Nanobody design against a bacterial HypC/HybG/HupF hydrogenase formation chaperone

The binder covers a patch of strands and loops on this chaperone, where aliphatic and aromatic side chains lie beside a short acidic stretch. All structures and outcomes here are computer predictions, and none has been checked by experiment.

Target sequence: MCLGIPMQVLDVDGFVARCEARGIQRDVSLFLLQDEALTPGDFVMVHVGYAIQKMSEQEARSAWELYDEMLGQLEGGSVDA

Starting nanobody: DVQLQESGGGLVQAGGSLRLSCAASGSTHPILVRGWWRQAPGKEREFVARINYLGRPSLADSVKGRFTISIDSAENTLALQMNRLKPEDTAVYYCFAYDTRIYWGQGTQVTVSS

The target's strands contribute M45, H47, Y50, I52 and Q53, and its loops contribute L3, V48 and the run from F31 to E36. Numbering is sequential along each chain and follows no antibody scheme. Every replacement is in the binder, and each mutant is made from and compared with the running best, initially the starting nanobody.

1. R50T/Y98H is predicted to bind far worse, and the model cannot place it reliably. Binder R50, in CDR2, forms salt bridges with target D35 and E36 and hydrogen-bonds to the backbone of target L32. Binder Y98, in CDR3, lies against target L32, H47, Y50 and I52 and hydrogen-bonds to H47. Threonine lacks arginine's charge and reach, and histidine offers a smaller ring, so either could be responsible.

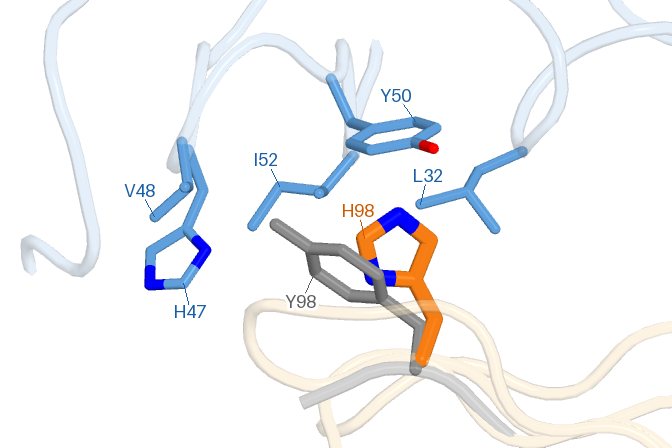
Y98H is overlaid on the earlier design's pose, with the old side chain gray, the new one orange and target L32, H47, V48, Y50 and I52 blue. In every panel, a dashed line is a polar contact in that particular model; the text follows the consensus of the predictions, so the two can differ.

2. With Y53L/I102E, the modelled interface deteriorates sharply and the pose becomes uncertain. Binder Y53, in CDR2, rests on target M1 and L3 and makes a hydrogen bond to Q53 that leucine cannot form. Binder I102, in CDR3, sits against target F31, L32 and Y50, probably a costly place to bury a charge.

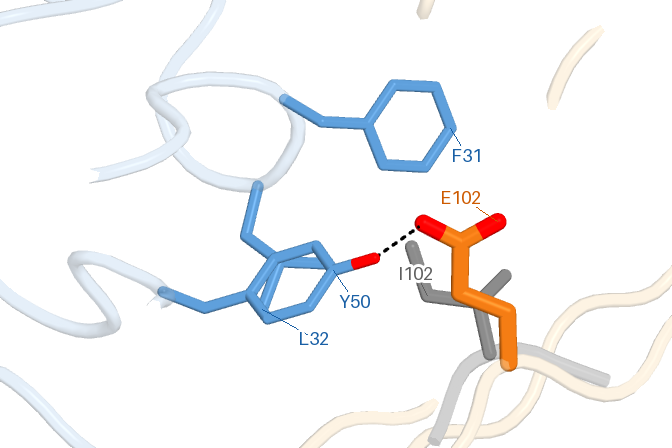
I102E is shown with target F31, L32 and Y50.

3. T100N/I102L is much less likely to bind, by the model, which finds no dependable pose. Binder T100, in CDR3, contacts target V48, and asparagine lacks its methyl group. Leucine keeps position 102 hydrophobic but branches at a different carbon. Shape may matter here, though the two effects cannot be separated.

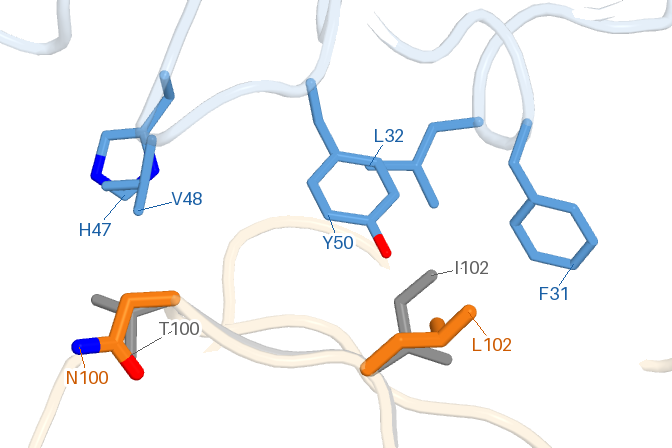
T100N and I102L appear beside target F31, L32, H47, V48 and Y50.

4. T28S/R34M leaves the modelled interface about the same and is not kept. Neither CDR1 position makes lasting contact with the target before or after replacement, which probably explains the tolerance.

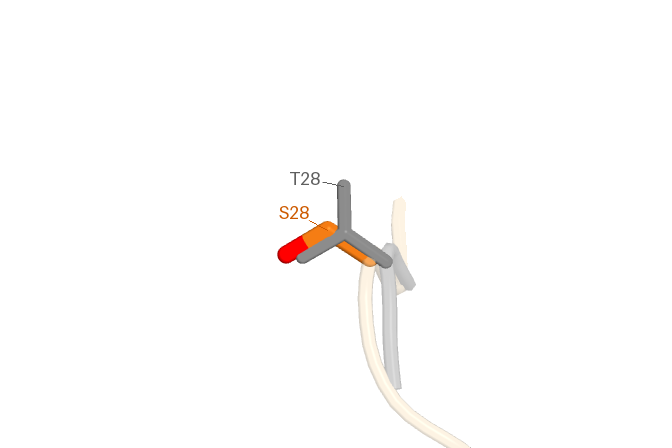
T28S is shown with no target residue near enough to draw.

5. R50Y/F96N is predicted to bind much worse, with no trustworthy placement on the target. Tyrosine cannot reproduce binder R50's salt bridges to target D35 and E36. Binder F96, at the base of CDR3, only grazes target L32, but a polar asparagine there might disturb local packing.

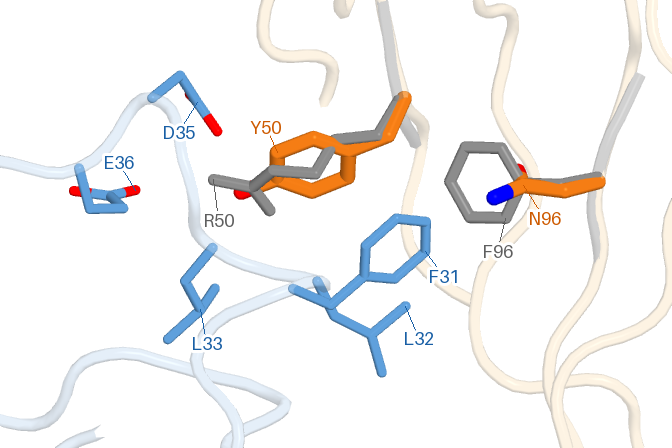
R50Y and F96N are overlaid on the earlier pose beside target F31, L32, L33, D35 and E36.

6. R34M alone is about as likely to bind as the running best, by the model, and is set aside. Neither side chain at binder position 34 steadily touches the target, so its positive charge appears dispensable.

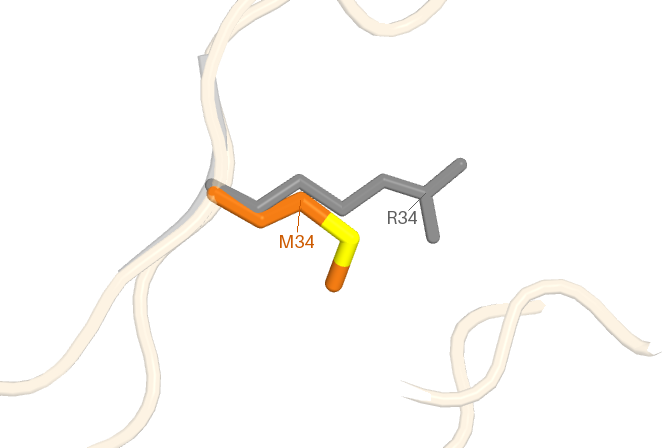
R34M is shown with no target residue in drawing range.

7. V33A makes little difference to predicted binding and is not adopted. In CDR1, valine brushes target L32 and I52, while alanine brushes only L32. Binder R50 shifts its packing from target L33 to L32 and loses the E36 salt bridge, while binder Y53 gains contact with target I52. These changes may offset one another.

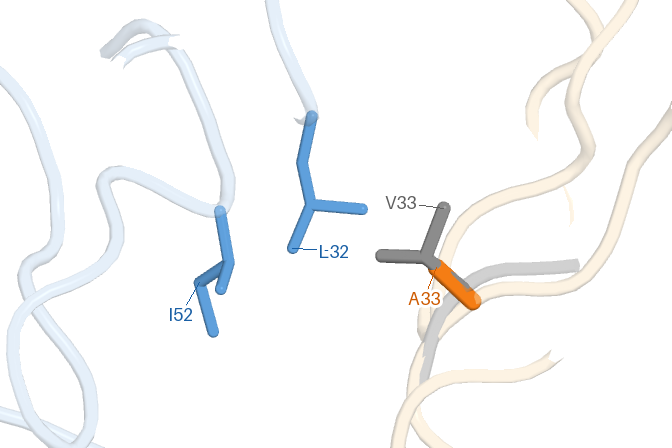
V33A is shown with target L32 and I52.

8. For L54W/I102V, the modelled interface deteriorates. Binder L54, in CDR2, scarcely reaches target Q53, whereas tryptophan lies against target L3. Valine at 102 retains target F31 and Y50 but loses L32. That lost contact may outweigh the new one, although the tryptophan could carry its own cost.

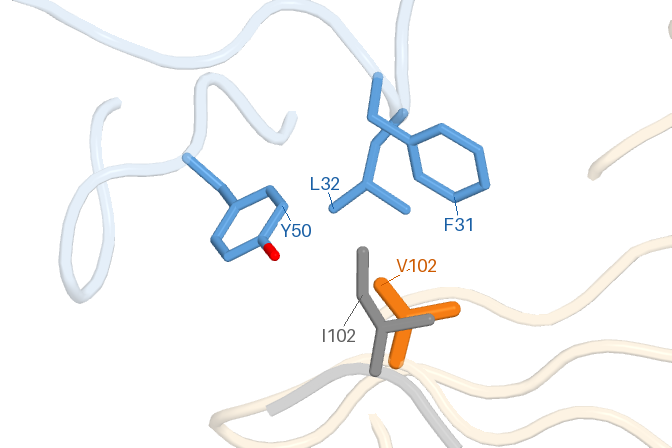
I102V is shown beside target F31, L32 and Y50.

9. Y98N is predicted to bind far worse, and no reliable pose emerges. This single replacement isolates the importance of binder Y98. Asparagine can form hydrogen bonds, but it probably lacks the length and flat surface to span target L32, H47, Y50 and I52.

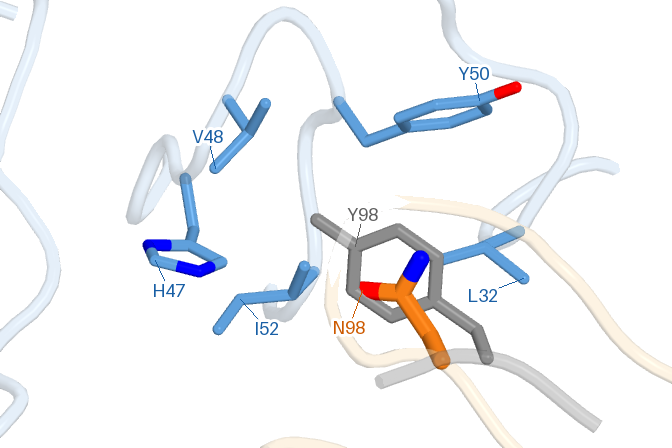
Y98N is shown among target L32, H47, V48, Y50 and I52.

10. With F96V, the modelled interface improves, and this mutant becomes the running best. Binder position 96 exchanges a marginal contact with target L32 for an equally faint one with target F31, which does not explain the gain. A smaller hydrophobic side chain may let neighboring residues settle more comfortably.

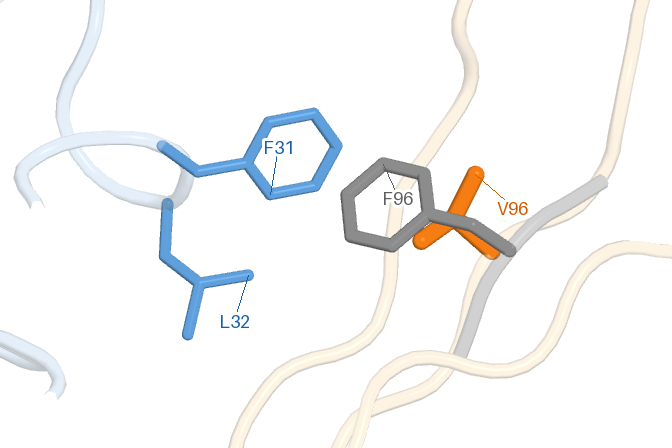
F96V is shown with target F31 and L32.

11. S58Y/Y98V is far less likely to bind, by the model, and its position on the target is unresolved. Binder S58, in CDR2, hydrogen-bonds to target D35, and tyrosine would put its hydroxyl much farther out. Valine at 98 has neither the ring nor the hydroxyl of the residue that engages target H47.

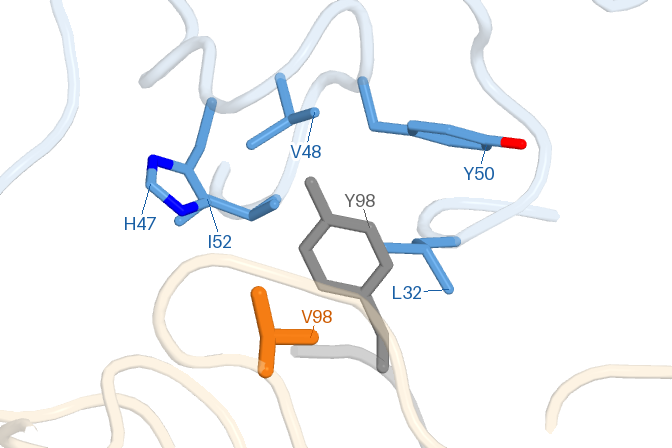
Y98V appears with target L32, H47, V48, Y50 and I52.

12. Predicted binding is much worse for Y53E/Y98I, which cannot be positioned with confidence. In the running best, binder Y53 lies on target L3 and I52 and hydrogen-bonds to Q53, so glutamate brings charge to a largely nonpolar spot. Isoleucine at 98 is hydrophobic but has no polar side-chain group for target H47. Both are plausible costs.

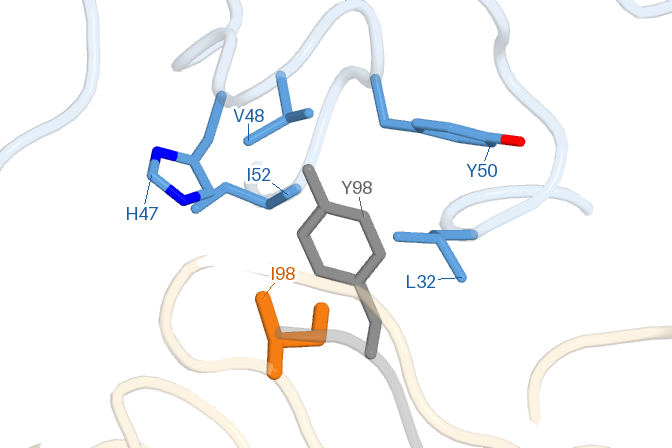
Y98I is shown beside target L32, H47, V48, Y50 and I52.

13. L54F/S58P makes the modelled interface deteriorate greatly, leaving no convincing pose. Binder L54 has only a slight contact with target Q53 to lose. Proline at 58 removes the hydroxyl that bonds to target D35 and constrains the backbone, making it the likelier, though unproven, cause.

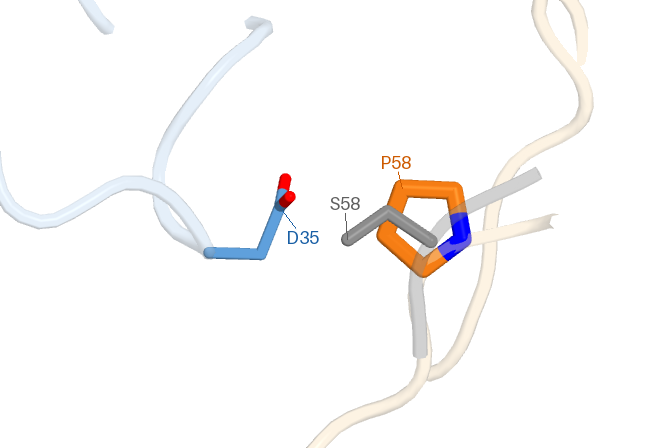
S58P is shown with target D35.

14. Y53W/R56S is predicted to bind better and becomes the running best, with F96V retained. Tryptophan gives up the hydrogen bond to target Q53 but packs against that residue, keeps L3 and I52, and reaches M45. Binder R56, in CDR2, only skims target Q53, and serine makes no steady contact. The broader ring plausibly suits this hydrophobic patch, but neither replacement is tested alone.

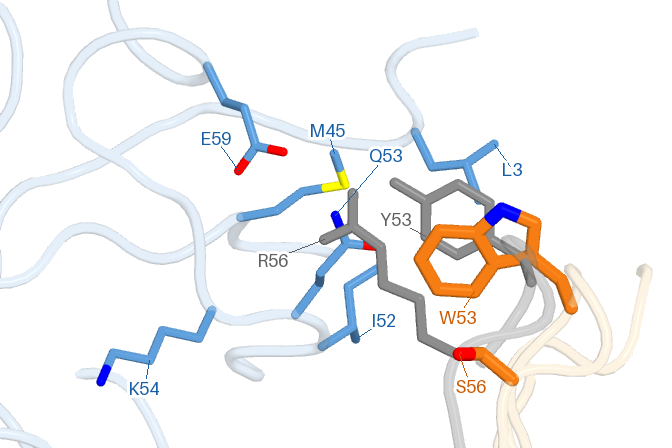
Y53W and R56S are shown with target L3, M45, I52, Q53, K54 and E59.

15. I102S is much less likely to bind, by the model, and has no well-defined pose. Binder I102 is the only residue changed, and small, polar serine presumably leaves the space against target F31, L32 and Y50 unfilled.

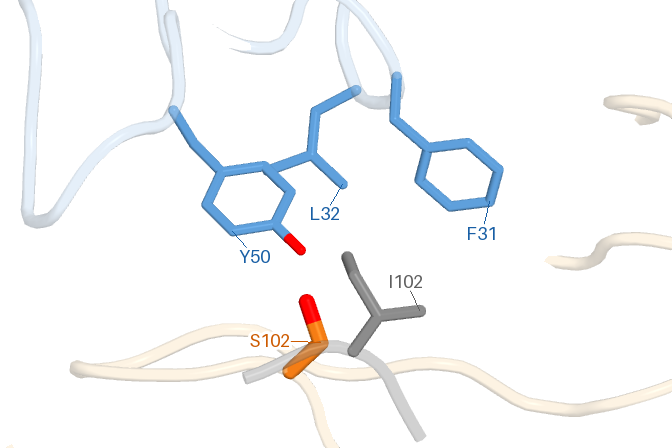
I102S appears beside target F31, L32 and Y50.

16. With V96L/Y98L, the modelled interface deteriorates severely. Leucine at 96 gains packing against target L32, but leucine at 98 only brushes the residues around it and loses tyrosine's hydrogen bonds to target H47. Among other shifts, the backbone of binder D99 bonds to H47, while binder W53 loses target M45 and binder W37 trades target Q34 for L32. The new contacts apparently cannot make up for the missing tyrosine, though position 96 may share the blame.

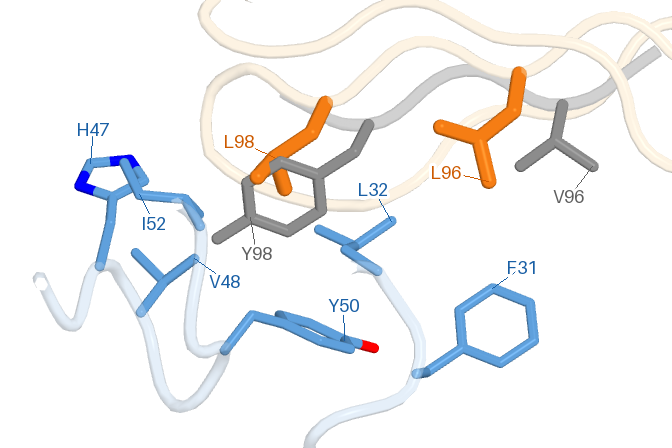
V96L and Y98L are shown among target F31, L32, H47, V48, Y50 and I52.

17. I102W is predicted to bind far worse, and the model settles on no credible pose. Tryptophan is hydrophobic but probably too bulky for the space against target F31, L32 and Y50. Together with the serine result, this suggests a site that selects for size and shape.

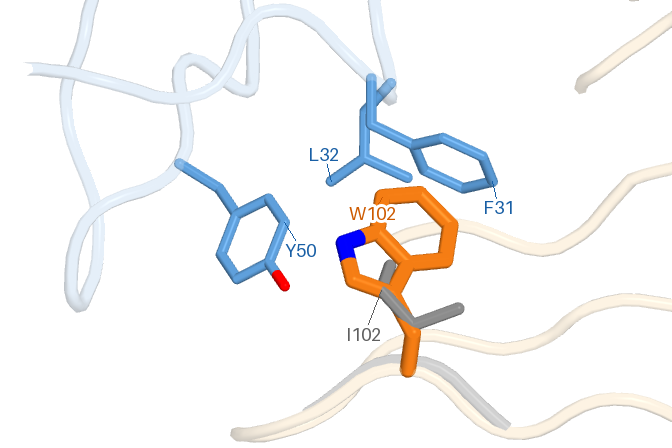
I102W is overlaid on the earlier pose with target F31, L32 and Y50.

18. L32Y/S58H is less likely to bind, by the model. At binder position 32, in CDR1, tyrosine contacts target L3 and H47 as leucine does. Histidine at 58 loses serine's hydrogen bond to target D35 and only grazes D35 and E36, the clearest candidate for the decline.

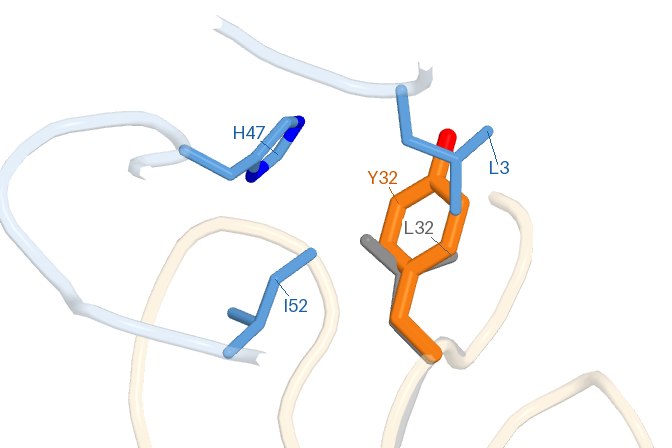
L32Y is shown with target L3, H47 and I52.

The best design overall is mutant 14, carrying Y53W/R56S/F96V. It is predicted to bind far better than the starting nanobody, with moderate confidence in the modelled interface.

Final nanobody: DVQLQESGGGLVQAGGSLRLSCAASGSTHPILVRGWWRQAPGKEREFVARINWLGSPSLADSVKGRFTISIDSAENTLALQMNRLKPEDTAVYYCVAYDTRIYWGQGTQVTVSS

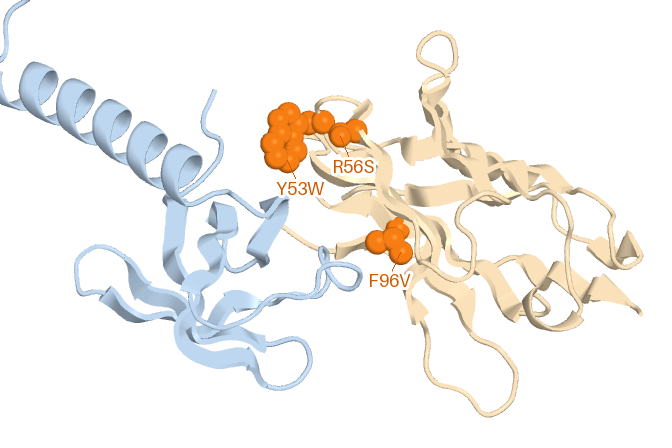
The whole final complex shows the target in pale blue, the binder in pale orange and the side chains that differ from the start as orange spheres.

Against this target, the predictions favor a close hydrophobic fit held by a few polar contacts. The firmest preferences are in CDR3: tyrosine at binder position 98, spanning target L32, H47, Y50 and I52 and hydrogen-bonding to H47, and isoleucine at 102 against target F31, L32 and Y50. Valine is preferred to phenylalanine at 96.

In CDR2, the predictions favor a broad aromatic at 53 over target L3, M45 and I52, with tryptophan tested alongside serine at 56. They also favor keeping binder R50 and S58 facing the acidic loop around target D35, although both are changed only in double mutants. Binder L32 and T100 and the framework aromatics W37, F47 and W104 complete the modelled contact surface, while replacements tried at 28, 33 and 34 are roughly neutral. The model argues against giving up Y98, making 102 polar or bulky, and removing the binder's polar partners for target D35.